# A nanobody against the molybdopterin synthase sulfur carrier subunit

Burying a nonpolar side chain is usually favorable, whereas stripping water from a charge is costly unless a partner replaces it. The site on this target, the molybdopterin synthase sulfur carrier subunit from Bilateria, held both kinds of side chain, and a binder had to accommodate them together.

Target sequence: MVSRCQVEVLYFAESAEITGIRSETISVPQEIKALQLWNEIETRHPGLADIRNQVIFAVRQEYAELGHQLLLLQSGDEIAIIPPISGG

Starting nanobody sequence: QVQLQESGGGLVQPGGSLRLSCAASGFTFDWLIMSWVRQAPGEGREWVSDIVVGSGKTYYADSVKGRFTIARDNVKNTLYLLMDSLKSDDTAVYYCARLALNRLRREVHEYWGQGTQVTVSS

In silico complex, binder last:
């Protein structure tokens, strides 16, 4: 059984516009794959699916690819959802 | 390393205007997003505005839409916040923040300035 923790999700620019909020605290399993964490966030905000393949997903300021990377989270950790940054 | 320095704060009457500036020095990263954030006495931080460096798209908190304008000078690497129709609720320390990508270390860094005080007195 994996303990849960409370993490803060930060939304910037387009991701904040899609979600309608700039941050939220969510409860997630302390041990979770990066893709699974994204899926938890996307479930709360389905519009994020539109940018999934272009988003920079960062955990404690460290870039994480959305895939099978295993994350070990602690309460108070910050998850940044940084939208597509290309202007053209 | 990277240093951000805000300026342009001060004391202003309700309905007045100010322009804040944020200059950056140090390493040149690919800046992703530049932001203004404020913190009123006894309150948490409140995001005010974002600009996406590449596209130039801007985003604003509902509390400041129509009154504040974020802008940047790409050549001088300077960020601005033009504040009009100021209200007492706008009283806060205003910080600039910038997100950068370090591709070599696969890291996203958030840089903050020291803040500049804006006081709107009735």
């Amino acid at each position: 059984m994996v303990s849960r923790c409370q993490v803060e999700v930060l939304y910037f620019a387009e991701s904040a516009e899609i979600t309608g909020i700039r941050s939220e605290t969510i409860s997630v399993p302390q041990e979770i794959k990066a893709l699974q964490l994204w899926n938890e966030i996307e479930t709360r905000h389905p519009g994020l699916a539109d940018i999934r393949n272009q988003v920079i997903f960062a955990v404690r300021q460290e870039y994480a690819e959305l895939g099978h990377q295993l994350l070990l989270l602690q309460s108070g950790d910050e998850i940044a959802i940084i939208p597509p940054i290309s202007g053209g | 390393q990277v240093q951000l320095q805000e300026s342009g704060g001060g004391l202003v009457q309700p309905g007045g205007s100010l322009r804040l500036s944020c200059a950056a020095s140090g390493f040149t990263f690919d800046w992703l997003i530049m932001s203004w954030v404020r913190q009123a006495p006894g309150e948490g931080r409140e995001w005010v505005s974002d600009i996406v460096v590449g596209s130039g798209k801007t985003y604003y908190a509902d509390s400041v839409k129509g009154r504040f304008t974020i802008a940047r000078d790409n050549v001088k690497n300077t960020l601005y916040l033009l504040m009009d129709s100021l209200k007492s609720d706008d009283t806060a320390v205003y910080y600039c923040a910038r997100l950068a990508l370090n591709r070599l270390r696969r890291e996203v860094h958030e840089y903050w300035g020291q803040g500049t005080q804006v006081t709107v007195s009735s």

All structures and binding effects described here were computed, and none was measured. Each design made one edit to the nanobody's parent sequence, meaning the best sequence up to that point. Numbering runs sequentially along each chain and follows no antibody scheme.

## 1. Aspartate 50 to tryptophan

Changing aspartate 50 to tryptophan, in CDR2, lowered predicted affinity. A small acid became a bulky aromatic, but neither version had a reliable pose on the target, so contacts could not explain the result.

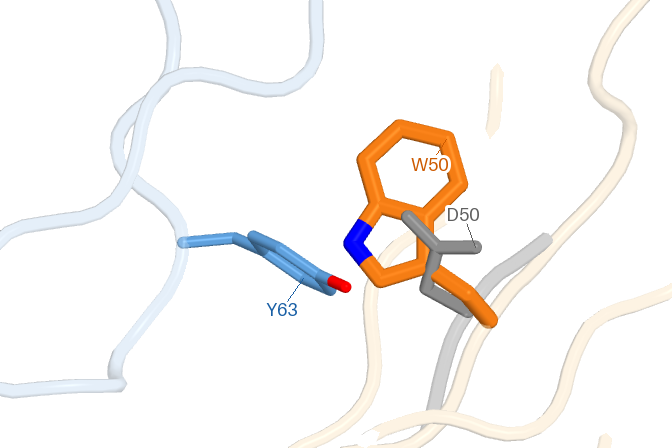
Aspartate 50 (gray) to tryptophan (orange), with target Tyr63 (blue) and the parent overlaid on the variant's pose. Only one of the repeated predictions is pictured each time, with dashes for its possible hydrogen bonds; the description keeps to bonds found in a majority of the models.

## 2. Leucine 32 to phenylalanine

Swapping leucine 32 to phenylalanine, in CDR1, gave a weaker predicted binder. The side chain stayed nonpolar and grew larger, while the binder's placement remained uncertain.

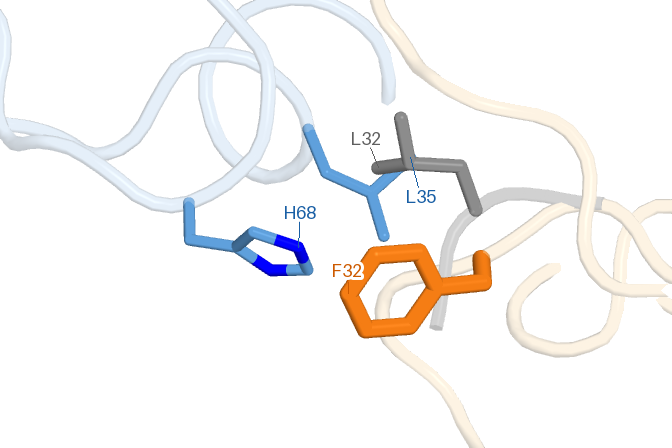
Leucine 32 to phenylalanine, with target Leu35 and His68 and the parent overlaid on the variant's pose.

## 3. Aspartate 50 to isoleucine

The edit of aspartate 50 to isoleucine brought a decline in modelled binding. Like tryptophan, this branched hydrocarbon removed the charge without producing a dependable complex.

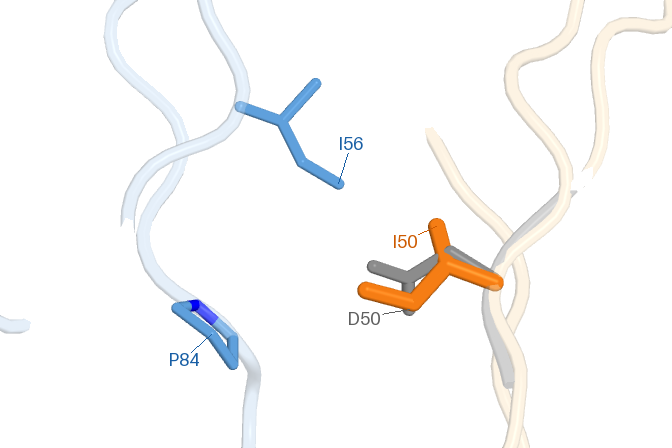
Aspartate 50 to isoleucine, with target Ile56 and Pro84, in the variant's pose.

## 4. Valine 52 to tryptophan

Valine 52 to tryptophan, in CDR2, was predicted to be detrimental relative to the parent sequence. The ring offered more surface to bury, but no trustworthy contacts emerged.

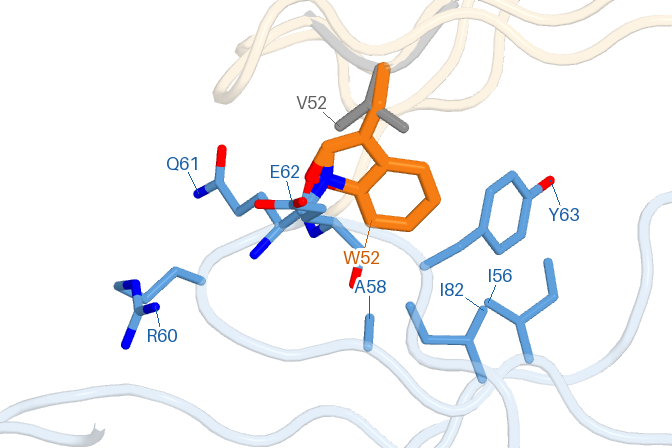
Valine 52 to tryptophan in the variant's pose, with target residues including Ile56, Tyr63 and Ile82.

## 5. Tyrosine 59 to lysine

With tyrosine 59 changed to lysine, computed affinity went down. A flexible cation replaced an aromatic ring in CDR2, and the uncertain pose left the cause open.

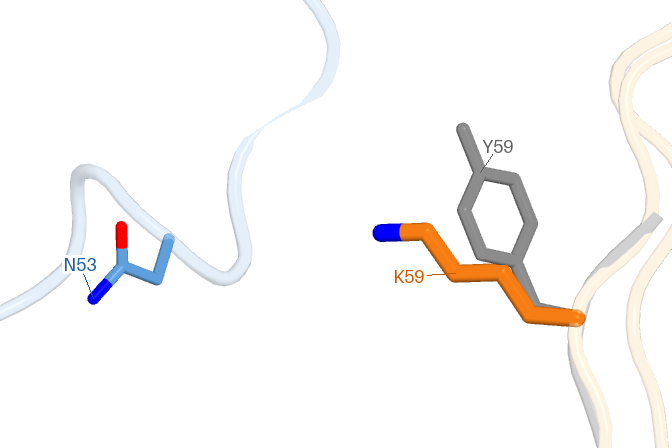
Tyrosine 59 to lysine, with target Asn53, in the variant's pose.

## 6. Aspartate 50 to histidine

Switching aspartate 50 to histidine left the binder weaker in the prediction, again without a settled pose. Polar and nonpolar replacements had now both lost to aspartate, suggesting that its small size or charge mattered.

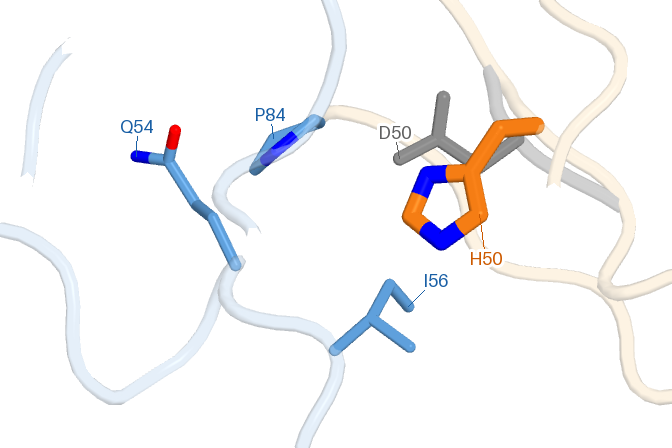
Aspartate 50 to histidine, with target Gln54, Ile56 and Pro84, in the variant's pose.

## 7. Glutamate 107 to arginine

Editing glutamate 107 to arginine, in CDR3, produced a drop in predicted binding. The charge was reversed and the side chain stayed long, but no reliable interface was available to interpret.

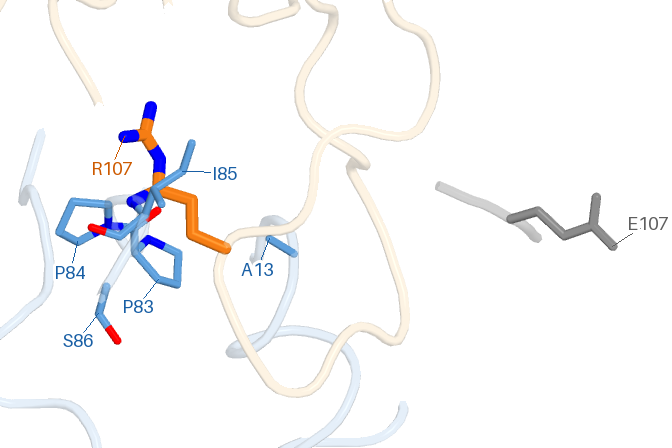
Glutamate 107 to arginine in the variant's pose, with target residues including Ala13, Pro84 and Ile85.

## 8. Serine 55 to methionine

Serine 55 to methionine, in CDR2, was expected to harm binding. A small hydroxyl group gave way to a longer thioether, and the binding geometry stayed unresolved.

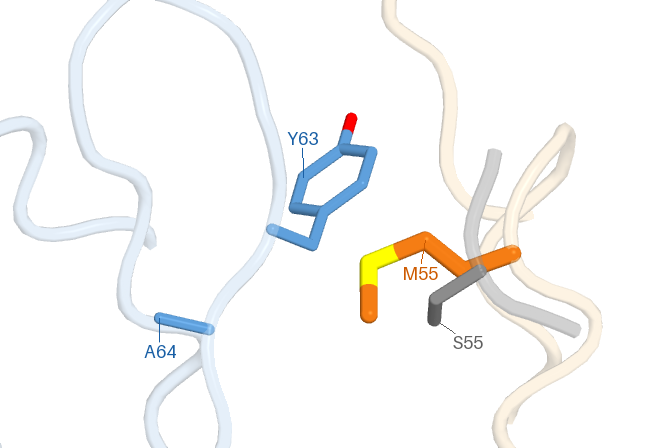
Serine 55 to methionine, with target Tyr63 and Ala64, in the variant's pose.

## 9. Arginine 106 to serine

Changing arginine 106 to serine reduced predicted affinity. CDR3 lost a long cationic side chain, though no credible pose showed why that mattered. The starting nanobody remained the parent sequence.

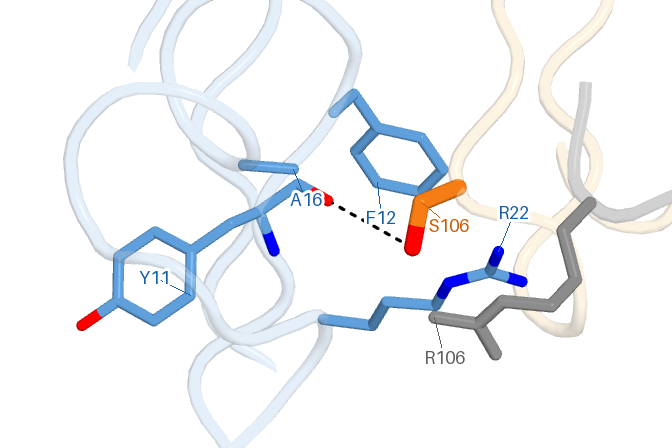
Arginine 106 to serine, with target Tyr11, Phe12, Ala16 and Arg22, in the variant's pose.

## 10. Glutamate 107 to threonine

Swapping glutamate 107 to threonine gave a far stronger predicted binder, which became the parent sequence. The previously uncertain complex now had a defined pose, in which Thr107 only grazed target Gln61, Glu62 and Tyr63.

Removing an acid near target Glu62 may have relieved repulsion, but arginine had also removed it and fared worse. Shape therefore probably contributed: threonine is short and beta-branched, and favors an extended backbone.

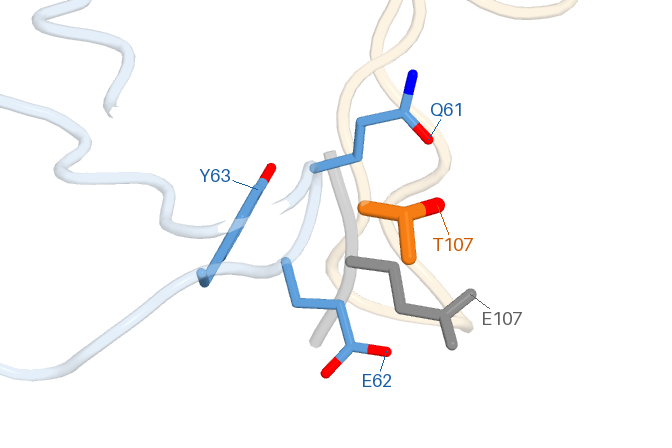
Glutamate 107 to threonine, with target Gln61, Glu62 and Tyr63.

## 11. Leucine 32 to aspartate

The edit of leucine 32 to aspartate improved modelled binding and was carried forward. Leu32 had rested against target Ile85, whereas Asp32 made no persistent target contact.

Elsewhere, binder Trp31 gained contact with target Ile85, and target Arg22 gained a hydrogen bond from binder Ser35 and a salt bridge from binder Asp50. Binder Ile33 lost contact with target Phe12. Since phenylalanine had been unfavorable here, shedding nonpolar bulk may have let the interface settle differently.

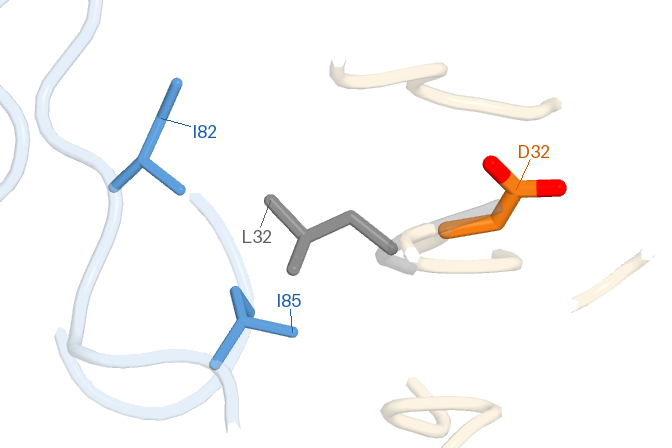
Leucine 32 to aspartate, with target Ile82 and Ile85.

## 12. Leucine 101 to serine

Leucine 101 to serine, in CDR3, was predicted to be detrimental and was not kept. Leucine had packed against target Ile82 and Ile85, while serine hydrogen-bonded to target Tyr63.

Binder Trp31 gained contacts with target Ile56 and Ile82, but binder Asp50 lost its salt bridge to target Arg22, and binder Glu110 left target Phe12. The new contacts apparently did not repay the loss of leucine's nonpolar packing.

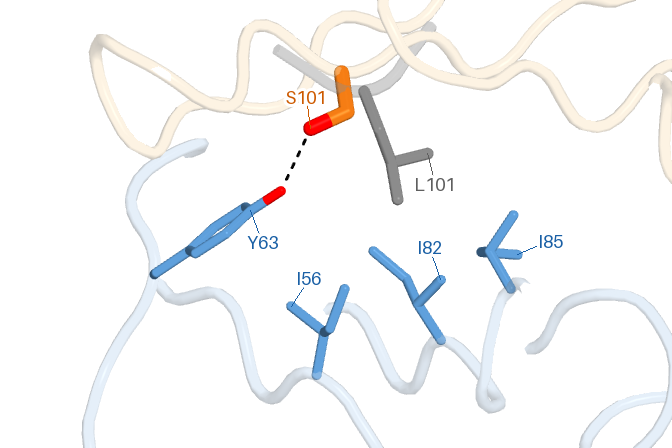
Leucine 101 to serine, with target Ile56, Tyr63, Ile82 and Ile85.

## 13. Aspartate 50 to asparagine

With aspartate 50 changed to asparagine, computed affinity fell sharply. Asp50 had lain against target Ala13, hydrogen-bonded to its backbone and formed a salt bridge with target Arg22. The variant could not be placed reliably.

Asparagine is nearly the same size but neutral, so the carboxylate itself seemed important, consistent with all four replacements tried here.

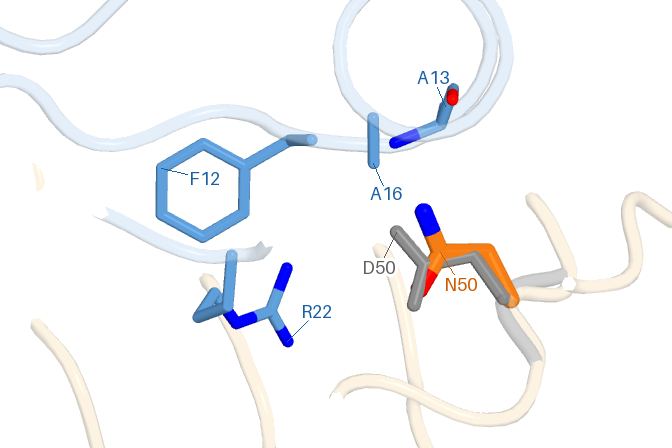
Aspartate 50 to asparagine, overlaid on the parent's pose, with target Phe12, Ala13, Ala16 and Arg22.

## 14. Tyrosine 59 to lysine

Switching tyrosine 59 to lysine, now in the updated parent sequence, gave a much weaker predicted binder. Tyr59 had covered target Ala13, Glu14 and Glu17, and with lysine the pose became uncertain. Although two nearby acids might seem to invite a cation, the ring's broad packing surface probably mattered more.

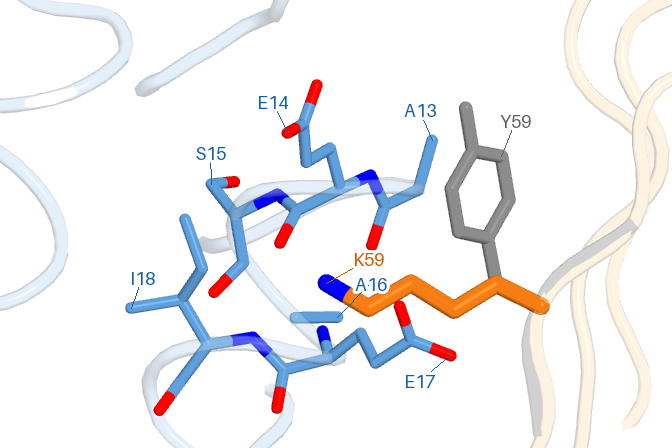
Tyrosine 59 to lysine, overlaid on the parent's pose, with target residues including Ala13, Glu14 and Glu17.

## 15. Tryptophan 31 to glutamate

Editing tryptophan 31 to glutamate, in CDR1, brought an improvement in predicted binding and gave a new parent sequence. Trp31 had leaned on target Ile85 and Ser86, whereas Glu31 only brushed Ile85.

The salt bridge from binder Asp50 to target Arg22 disappeared, as did the contact of binder Glu110 with target Phe12. These losses did not explain the gain, but they suggested that Asp50's value went beyond that salt bridge.

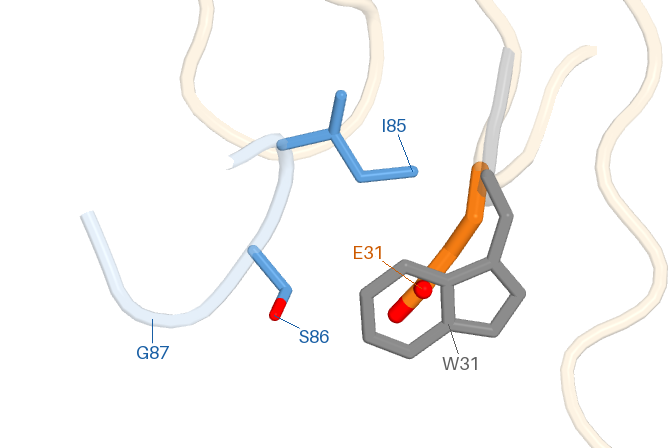
Tryptophan 31 to glutamate, with target Ile85, Ser86 and Gly87.

## 16. Asparagine 102 to aspartate

Asparagine 102 to aspartate, in CDR3, was predicted to be roughly neutral, and the parent sequence stood. Both residues made only glancing contact with target Tyr63, so the added charge probably had little to act on.

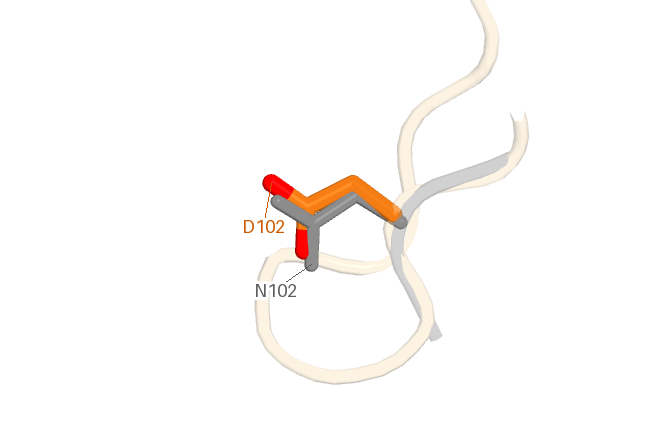
Asparagine 102 to aspartate, with no target residue near enough to be drawn.

## 17. Leucine 101 to methionine

Changing leucine 101 to methionine left computed affinity about level, so leucine stayed. In this parent sequence Leu101 contacted target Ile85, while methionine also reached target Ile56, Tyr63 and Ile82. Its flexibility may have offset the wider contact. Together with serine's result, this suggested that nonpolar character mattered more than reach.

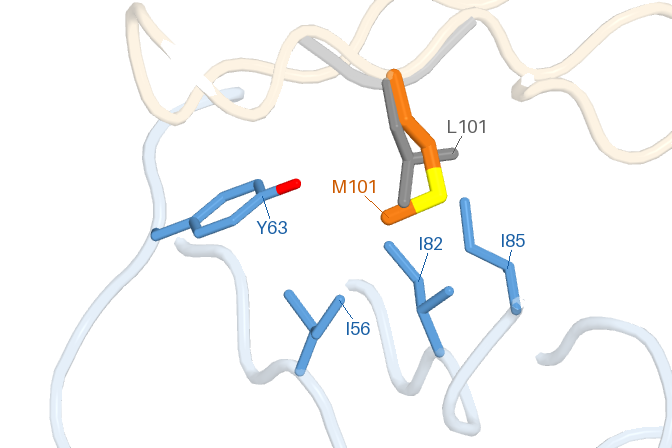
Leucine 101 to methionine, with target Ile56, Tyr63, Ile82 and Ile85.

## What the target wants from a binder

Design 15 was the best overall, with predicted binding far above the start. It carried glutamate 107 to threonine, leucine 32 to aspartate and tryptophan 31 to glutamate.

Final nanobody sequence: QVQLQESGGGLVQPGGSLRLSCAASGFTFDEDIMSWVRQAPGEGREWVSDIVVGSGKTYYADSVKGRFTIARDNVKNTLYLLMDSLKSDDTAVYYCARLALNRLRRTVHEYWGQGTQVTVSS

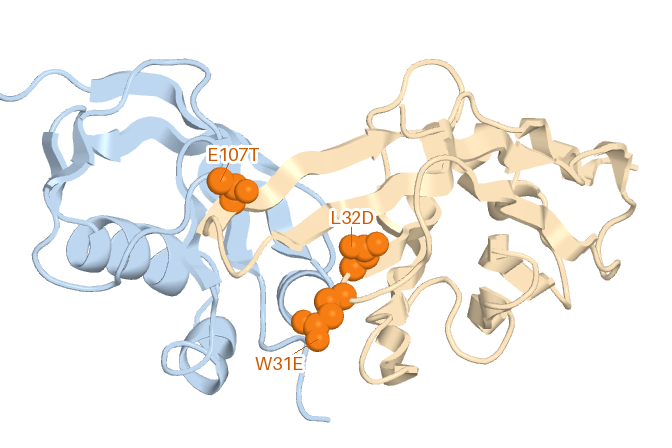
The final complex, with the target pale blue, the binder pale orange and side chains differing from the start as orange spheres.

The predictions favored nonpolar side chains over the target's hydrophobic patch. Binder Ile33, Val52 and Leu101 gathered around target Ile85, and binder Leu99 met target Phe12 and Ile82. Binder Arg106 and Val108 made backbone-to-backbone hydrogen bonds with target Tyr63 and Gln61, respectively, a strand-like pairing that the intervening Thr107 plausibly supported.

The target's charges had polar partners in the favored model. Target Arg22 formed a hydrogen bond with binder Ser35 and a salt bridge with binder Glu110, and lay against the nanobody's framework Trp47 and Trp112. Binder Lys65 paired with target Glu17, and binder Arg106 with target Glu65. Most of these binder positions were never edited, so their individual importance remained untested.

The clearest predicted preferences in the binder were for aspartate at 50, tyrosine at 59, threonine at 107 and leucine or methionine at 101. The predictions argued against long charged side chains at 107, losing the carboxylate at 50, and trading the packing at 59 or 101 for lysine or serine, respectively. At 31 and 32, they favored acidic residues with little target contact over bulky hydrophobic ones.